A leucine in a loop of Maturase K from Rotaria marks the site considered here, together with a neighbouring strand and a helical surface. The target sequence may be just one domain of the protein, and the binder is a 64-residue miniprotein.

Target: MLYAAASDKLRKSALTTVRHIEFCLASCNYGLDESAHIGKNLIPLLTSYTPYLQSLRLWRMDDFPWTSIRPKYETRYLYEALNRRWIKSLRTSQSIVEHVAVFQQDLSQLVNQLKEFVFLDIYGQIHRDKIEPYRSMVQMCFPNSRVHIEMTRFHLWI

Starting binder: SFYMKIILDDKEAEILKKELINLIEEIENDPDVPGKDFPLDVFRSQLAALLKEMERRRRRGERQ

Modelled complex:
């Protein structure tokens, strides 16, 4: 059927020669809901349009995960107060646990959905209290990988 | 602020330019692409960066 033959999005248009990409992503913690949650679209973009990607560099102004778990505020008149409360919560034990889980999910999507992917490089600011939790998660979930984590930089070789 | 840094030879750069132009047109004209502002912002920014790099290479070639 013509519909089936024409429906492959990768077949219509893709950047077939792109192996290495560098992105600057919006903050997951500041800005309006649309901006704060845009990072969840990263992997769909890469799998749809750069399926042969081998390395990715991300510039982040906050935590390493690119999928935001900040609540949607939907009404703008309370935004400043709600966001101040959210920013204060980022240092809590609960937030650390949640961000480790989100980062694990983000990394797993990247590694599993991009078949040729080998290297992730993130420049981003994290709290020092997240470094060991993130390292432990990476070592457990990707035991054959090589990882280097600092407060401002994350390297992962698959 | 979306920027893809791509290292290509001149032939690969011409191919990527054509692919980006075609991809941007397809996304702009396709009513079924959900959330198309994000991929459009990314690809338009990359095309602009690619054109600047190709012009930079052209200027270097003129000096030879």
């Amino acid at each position: 059927m013509l519909y089936a033959a024409a429906s492959d999005k990768l077949r219509k248009s893709a950047l077939t020669t792109v192996r290495h990409i560098e992105f600057c992503l919006a903050s997951c913690n500041y800005g309006l809901d649309e901006s704060a949650h845009i990072g969840k679209n990263l992997i769909p973009l890469l799998t749809s349009y750069t399926p042969y990607l081998q390395s990715l560099r991300l510039w982040r102004m906050d935590d390493f995960p690119w999928t935001s778990i900040r609540p949607k505020y939907e009404t703008r008149y309370l935004y400043e107060a709600l966001n101040r409360r959210w920013i204060k919560s980022l240092r809590t034990s609960q937030s650390i646990v949640e961000h480790v889980a989100v980062f694990q999910q983000d990394l797993s999507q990247l590694v599993n959905q991009l078949k040729e992917f080998v290297f992730l490089d993130i420049y981003g600011q994290i709290h020092r209290d997240k470094i060991e939790p993130y390292r432990s998660m990476v070592q457990m979930c990707f035991p054959n990988s090589r990882v280097h984590i600092e407060m401002t930089r994350f390297h992962l070789w698959i | 602020s979306f920027y893809m840094k791509i290292i290509l030879d001149d032939k690969e750069a011409e191919i990527l330019k054509k692919e980006l132009i075609n991809l941007i047109e397809e996304i702009e004209n396709d009513p079924d692409v959900p959330g198309k502002d994000f991929p459009l912002d990314v690809f338009r920014s990359q095309l602009a960066a690619l054109l600047k790099e190709m012009e930079r290479r052209r200027r270097r070639g003129e000096r030879q």

Nothing here is measured in a laboratory: the structures and the effects on binding are all computed predictions.

At the start, the binder's first helix lies along the target's loop. Binder E19, L20 and L23 gather around that leucine, target L15, while binder E19 and E26 hydrogen-bond to target T16 and S13 respectively. From the second helix, binder F38, V42 and F43 meet target L45, with F43 also reaching target L15 and Y49. Binder F2 rests on target F23 in the strand. Each mutant is made from the running best, initially this design, and replaces it only if predicted to be better.

Is changing D to N at position 32, together with Q to M at position 46, harmful or helpful?

Prediction: Helpful, apparently, and this mutant becomes the running best. Binder Q46, in the second helix, has no lasting contact with the target, whereas methionine there reaches target L15 and I21. A flexible, nonpolar side chain plausibly suits these greasy partners better than an amide does. The binder also gains contacts with target T17 and V18. Loop position 32 stays clear of the target, so M46 is the likelier cause, though it is not tested alone.

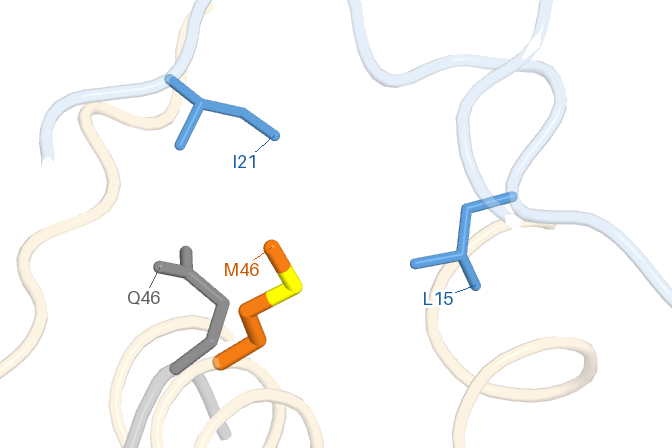
Q to M at binder position 46 near target L15 and I21, with the old side chain in gray, the new one in orange and target residues in blue. These views use one predicted model apiece and draw its polar contacts as dashes; some don't hold up in repeat predictions, and the text doesn't count them.

Are S to W at position 1, E to F at 19, L to Y at 20 and L to H at 23 likely to make the binder stickier toward the target?

Prediction: No, likely far less sticky. The mutant has no reliable docked arrangement, so only its old contacts can be read. Binder S1 merely grazes target C24, but the other three positions surround target L15 from the first helix. Phenylalanine cannot make E19's hydrogen bonds to target T16, and rings replacing both leucines may crowd the loop.

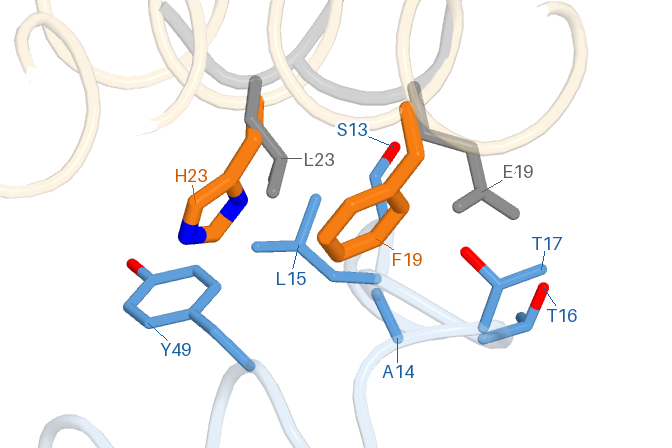
E to F at 19 and L to H at 23, overlaid on the earlier pose near target S13, L15, T16 and Y49.

Will E to D at position 12, L to M at 16, E to K at 19 and F to Y at 43 let the binder engage the target more strongly?

Prediction: No, much less strongly, and the mutant's placement is uncertain. In the running best, binder E12 touches target T17, and binder L16 touches target L15 and V18. Lysine at 19 cannot accept hydrogen bonds as glutamate does, and tyrosine at 43 brings a hydroxyl toward the largely nonpolar patch of target L15, L45 and Y49. Either could hurt, but the four changes cannot be separated.

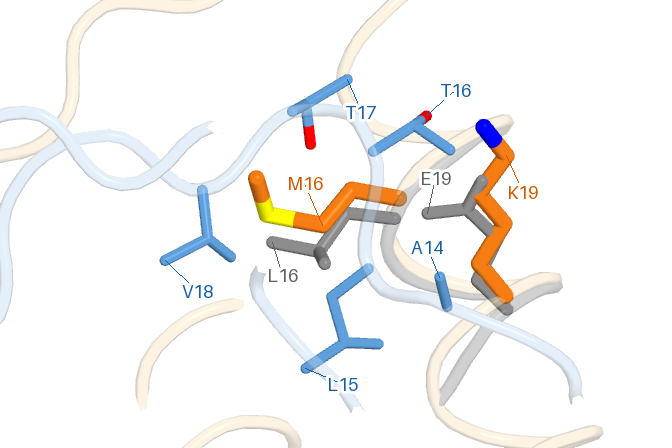
E to K at 19 and L to M at 16, overlaid on the earlier pose near target L15, T16, T17 and V18.

Is pairing E to D at position 12 with L to Q at position 20 harmful or helpful?

Prediction: Harmful, apparently. Binder positions 12 and 8 both lose touch with target T17. Glutamine at 20 still meets target L15, but a polar amide is probably a poorer partner for it than leucine.

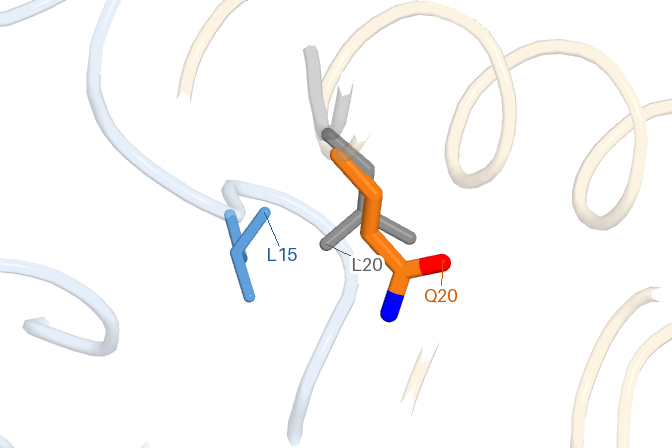
L to Q at binder position 20, beside target L15.

Are E to D at position 12, G to E at 35, P to A at 39 and L to E at 51 likely to make the binder stickier?

Prediction: Yes, likely stickier, and all four changes enter the running best. Binder E35 gives its loop a contact with target N41 that glycine lacks, and binder K5 now lies against target E22, although binder M46 loses target I21. In the second helix, A39 only brushes target L45, as proline does, and position 51 stays off the interface. No single change can be credited. Binder D12 keeps its contact with target T17 here, which casts suspicion on Q20 in the previous mutant.

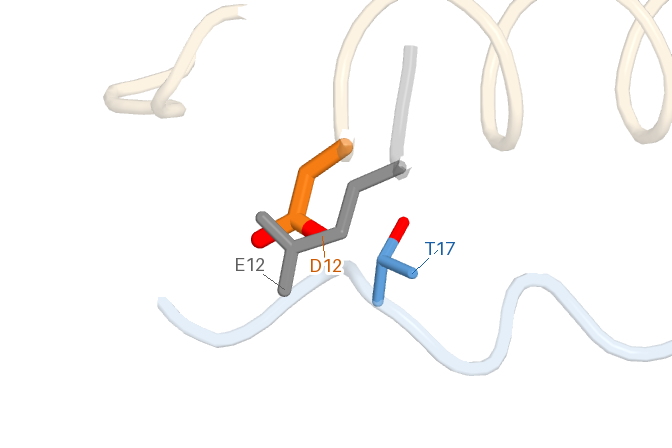
E to D at binder position 12, beside target T17.

Will E to Q at position 19 let the binder engage the target more strongly?

Prediction: No, about as strongly, so E19 stays. Glutamine still touches target L15 and hydrogen-bonds to target T16, trading the bond to that residue's backbone for one to target T17. This suggests that hydrogen bonding matters more here than negative charge.

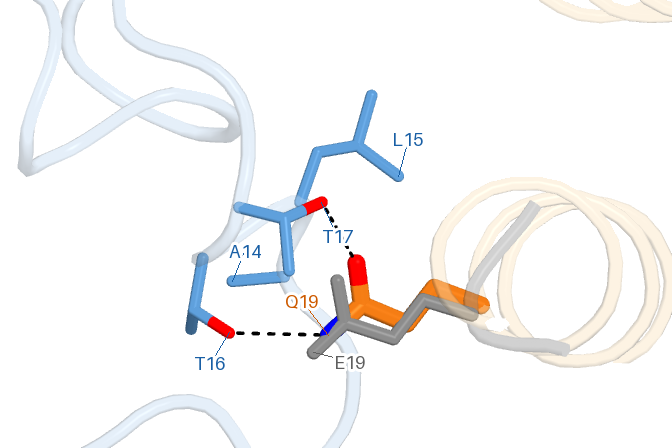
E to Q at binder position 19, with target A14, L15, T16 and T17.

Is the combination of L to W at position 8, D to S at 12, L to F at 20 and E to D at 26 harmful or helpful?

Prediction: Harmful, apparently. Binder E26 touches target K12 and hydrogen-bonds to target S13, and the shorter aspartate keeps neither link. Binder W8 and S12 miss target T17, and while F20 still meets target L15, binder L16 loses target L15 and V18. A new backbone bond from binder I7 to target H20 and renewed contact between binder M46 and target I21 evidently do not make up for the looser hold on the loop.

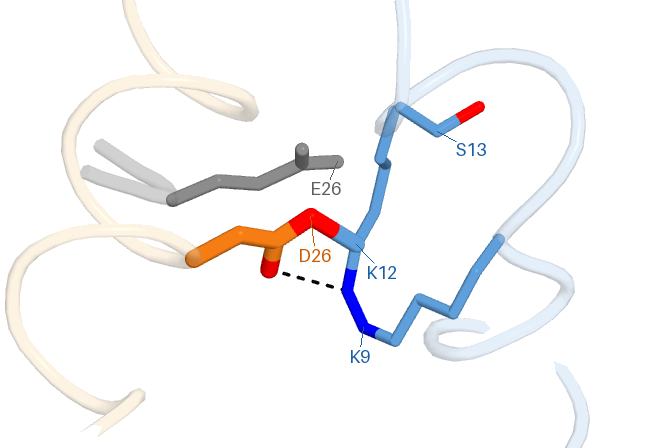
E to D at binder position 26, with target K9, K12 and S13.

Are K to R at position 17 and E to Q at position 19 likely to make the binder stickier?

Prediction: No, likely unchanged. Binder position 17, in the first helix, makes no steady contact with either side chain, and Q19 again bonds to target T16 and T17. Binder K5 and D12 lose their side-on contacts with target E22 and T17 at no evident cost.

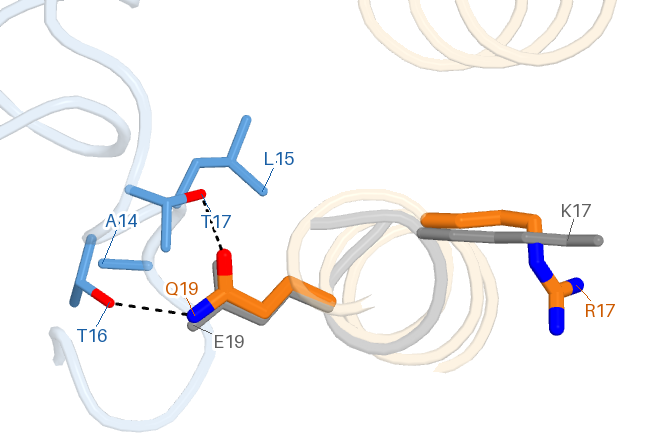
E to Q at 19 and K to R at 17, with target A14, L15, T16 and T17.

Will F to I at position 2 let the binder engage the target more strongly?

Prediction: No, about as strongly. Isoleucine rests against target F23 as phenylalanine does, so an aromatic ring seems unnecessary near this end of the binder. Binder K5 loses both its contact and its backbone hydrogen bond with target E22, without a clear penalty.

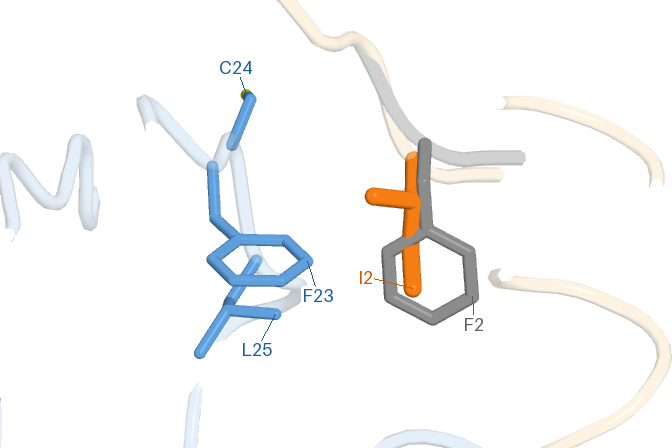
F to I at binder position 2, with target F23, C24 and L25.

Is changing N to D at position 22 and E to A at position 35 harmful or helpful?

Prediction: Neither, apparently. Binder position 22, in the first helix, stays away from the target. Alanine at 35 still touches target N41, so that contact does not seem to need glutamate's length or charge.

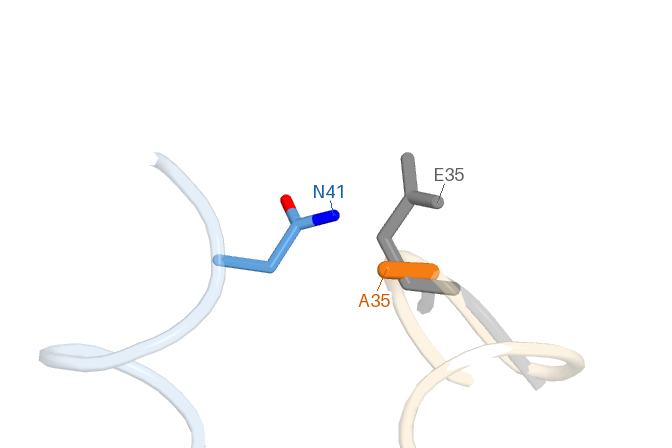
E to A at binder position 35, beside target N41.

Is L to I at position 8 likely to make the binder stickier?

Prediction: Yes, likely stickier, and I8 joins the running best. The contacts do not explain the gain: both side chains only skim target T17 from a binder loop, and binder L23 actually loses contact with target S13. Isoleucine branches closer to the backbone and might steady the loop, but that is conjecture.

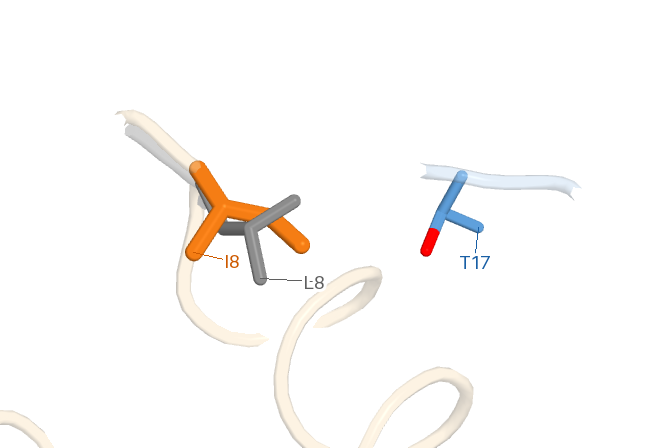
L to I at binder position 8, beside target T17.

Will K to L at position 5 and E to M at position 19 let the binder engage the target more strongly?

Prediction: No, much less strongly. Methionine at 19 keeps contact with target L15 but loses the hydrogen bonds to target T16. In the binder's strand, L5 only brushes target H20, I21 and E22, and the backbone bond to E22 is gone. That bond also disappears harmlessly with F to I at position 2, so M19 is the stronger suspect, though neither change is isolated.

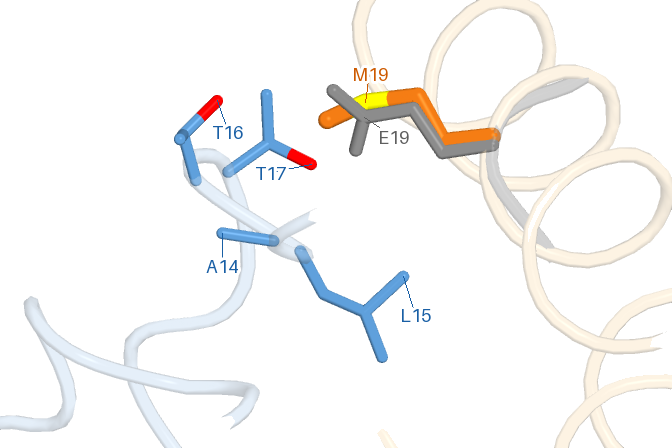
E to M at binder position 19, with target A14, L15, T16 and T17.

Is changing D to Q at position 12 and V to Q at position 33 harmful or helpful?

Prediction: Harmful, apparently, although the contacts do not show why. Binder Q12 still touches target T17, loop residue Q33 hydrogen-bonds to target Y49 where valine hardly reaches it, and binder F2 picks up target I38. An added hydrogen bond need not pay, perhaps because polar groups must shed water to form it.

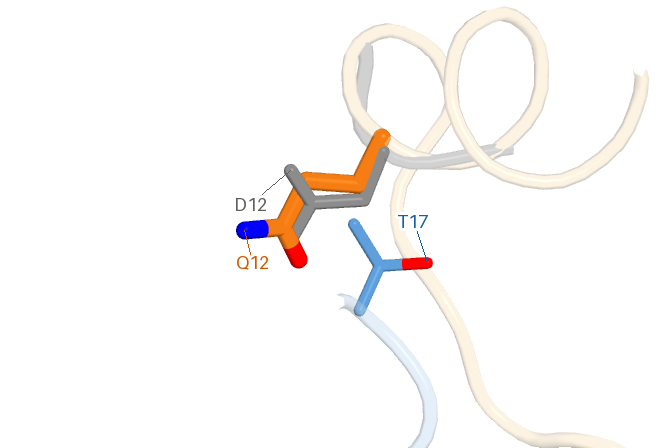
D to Q at binder position 12, beside target T17.

Is Q to N at position 64 likely to make the binder stickier?

Prediction: No, likely unchanged. The binder's last residue is off the interface in both forms. Elsewhere, binder F2 gains target I38 and binder I7 forms a backbone bond with target H20, to no clear benefit.

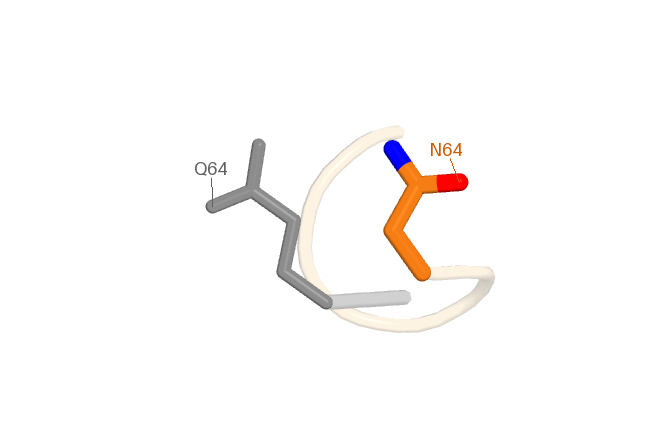
Q to N at binder position 64, with no target residue near enough to draw.

Will E to Q at position 19, now alongside I8, let the binder engage the target more strongly?

Prediction: No, about as strongly. Once more glutamine touches target L15 and bonds to target T16 and T17, apparently an even exchange for glutamate's bonds to T16. The running best keeps E19.

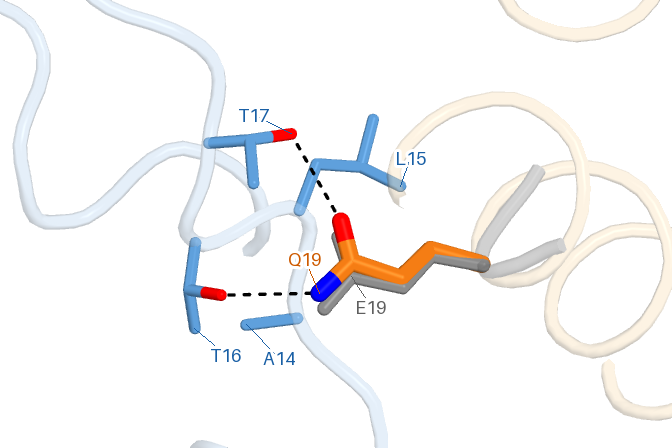
E to Q at binder position 19, near target L15, T16 and T17.

Is L to F at position 16, together with E to Q at position 19, harmful or helpful?

Prediction: Very harmful, apparently. Since Q19 alone makes little difference on this same design, the loss points to F16. The ring touches target L15 and V18 just as leucine does, while binder D12 loses target T17. Those contacts hardly account for so large a drop, but the ring may be too bulky for the first helix to sit well against the loop.

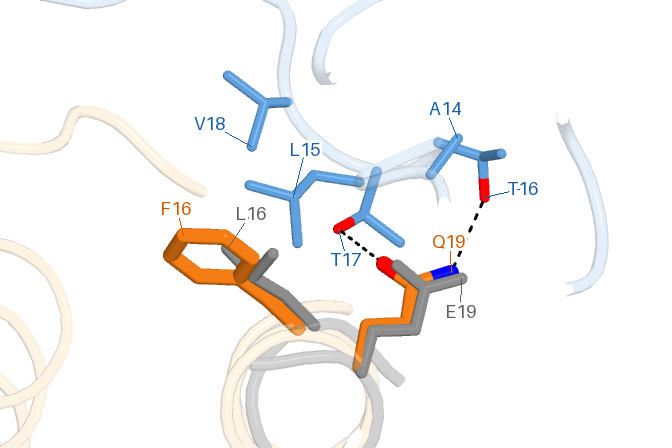
E to Q at 19 and L to F at 16, with target L15, T16, T17 and V18.

Are I to M at position 6, D to E at 12, L to F at 23 and E to W at 26 likely to make the binder stickier?

Prediction: No, likely far less sticky, with no trustworthy model of the complex. In the running best, binder I6 grazes target H20 and binder D12 touches target T17. Glutamate at 12 docks well in earlier designs, so the new rings look more suspect. Phenylalanine may overfill L23's place against target L15 and Y49, and tryptophan removes the carboxylate that bonds to target S13.

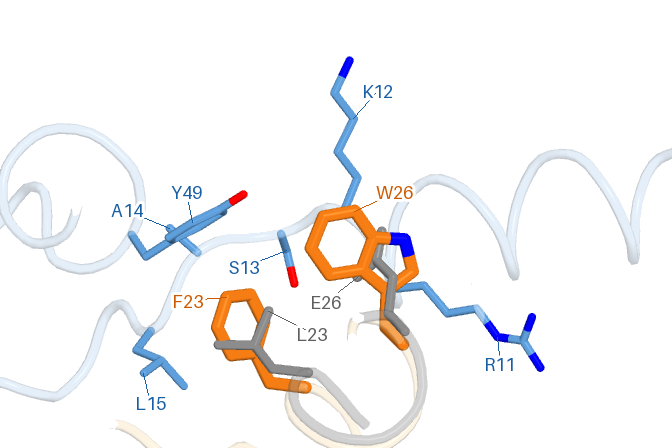
L to F at 23 and E to W at 26, overlaid on the earlier pose near target K12, S13, L15 and Y49.

Will Y to R at position 3, K to I at 5, V to N at 42 and F to M at 43 let the binder engage the target more strongly?

Prediction: No, much less strongly. Binder R3 loses tyrosine's close contact and backbone bond with target C24, and I5 touches target E22 without bonding to its backbone. In the second helix, N42 sets a polar group against target F23 and L45, while M43 keeps target L45 and Y49 but loses target L15. Weaker strand pairing and poorer nonpolar contact may both contribute.

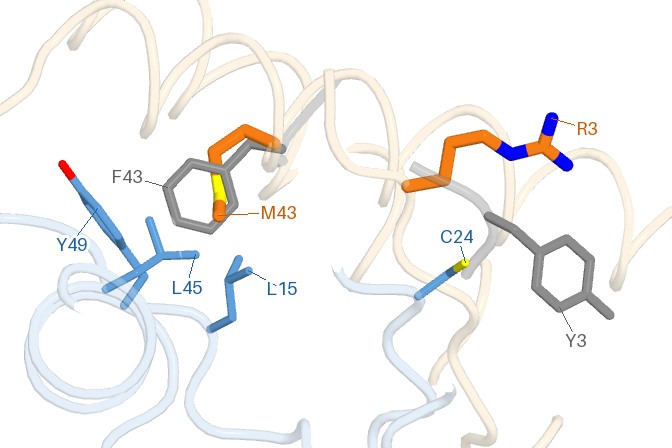
Y to R at 3 and F to M at 43, with target L15, C24, L45 and Y49.

The best design overall is the mutant with L to I at position 8, which also carries D12, N32, E35, A39, M46 and E51. It is predicted to bind far better than the start, and its interface is modelled with confidence.

Final binder: SFYMKIIIDDKDAEILKKELINLIEEIENDPNVPEKDFALDVFRSMLAALEKEMERRRRRGERQ

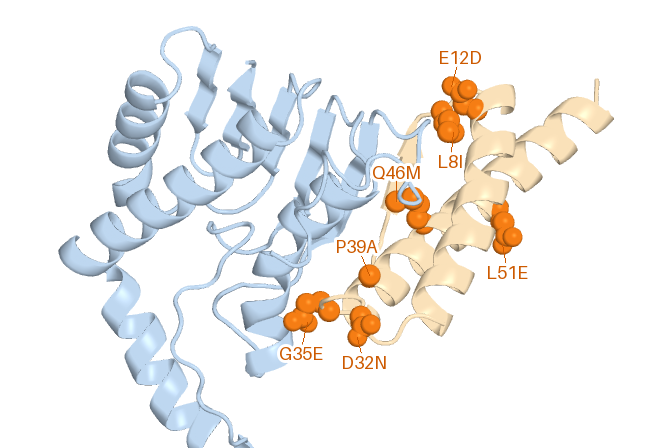
The final complex, with the target in pale blue, the binder in pale orange and side chains that differ from the start as orange spheres.

The predictions favor a binder that encloses target L15 in nonpolar side chains: leucines at binder positions 16, 20 and 23, phenylalanine at 43 and methionine at 46. Binder F38, V42 and F43 extend this surface over target L45, with their other contacts taking in target I38, F23 and Y49. Along the target's loop, the predictions favor glutamate or glutamine at binder position 19 to hydrogen-bond with target T16, and glutamate at 26 to reach target S13. Binder Y3 and K5 pair their backbones with target C24 and E22, and isoleucine is preferred to leucine at binder position 8. Binder positions 2, 17, 22, 35 and 64 tolerate the changes tried.

The predictions argue against rings at binder positions 16, 20 and 23, polar side chains at 20 and 42, and replacements at 19 or 26 that give up the hydrogen bonds. The evidence is clearest for position 16, since the other warnings rest on changes made in groups.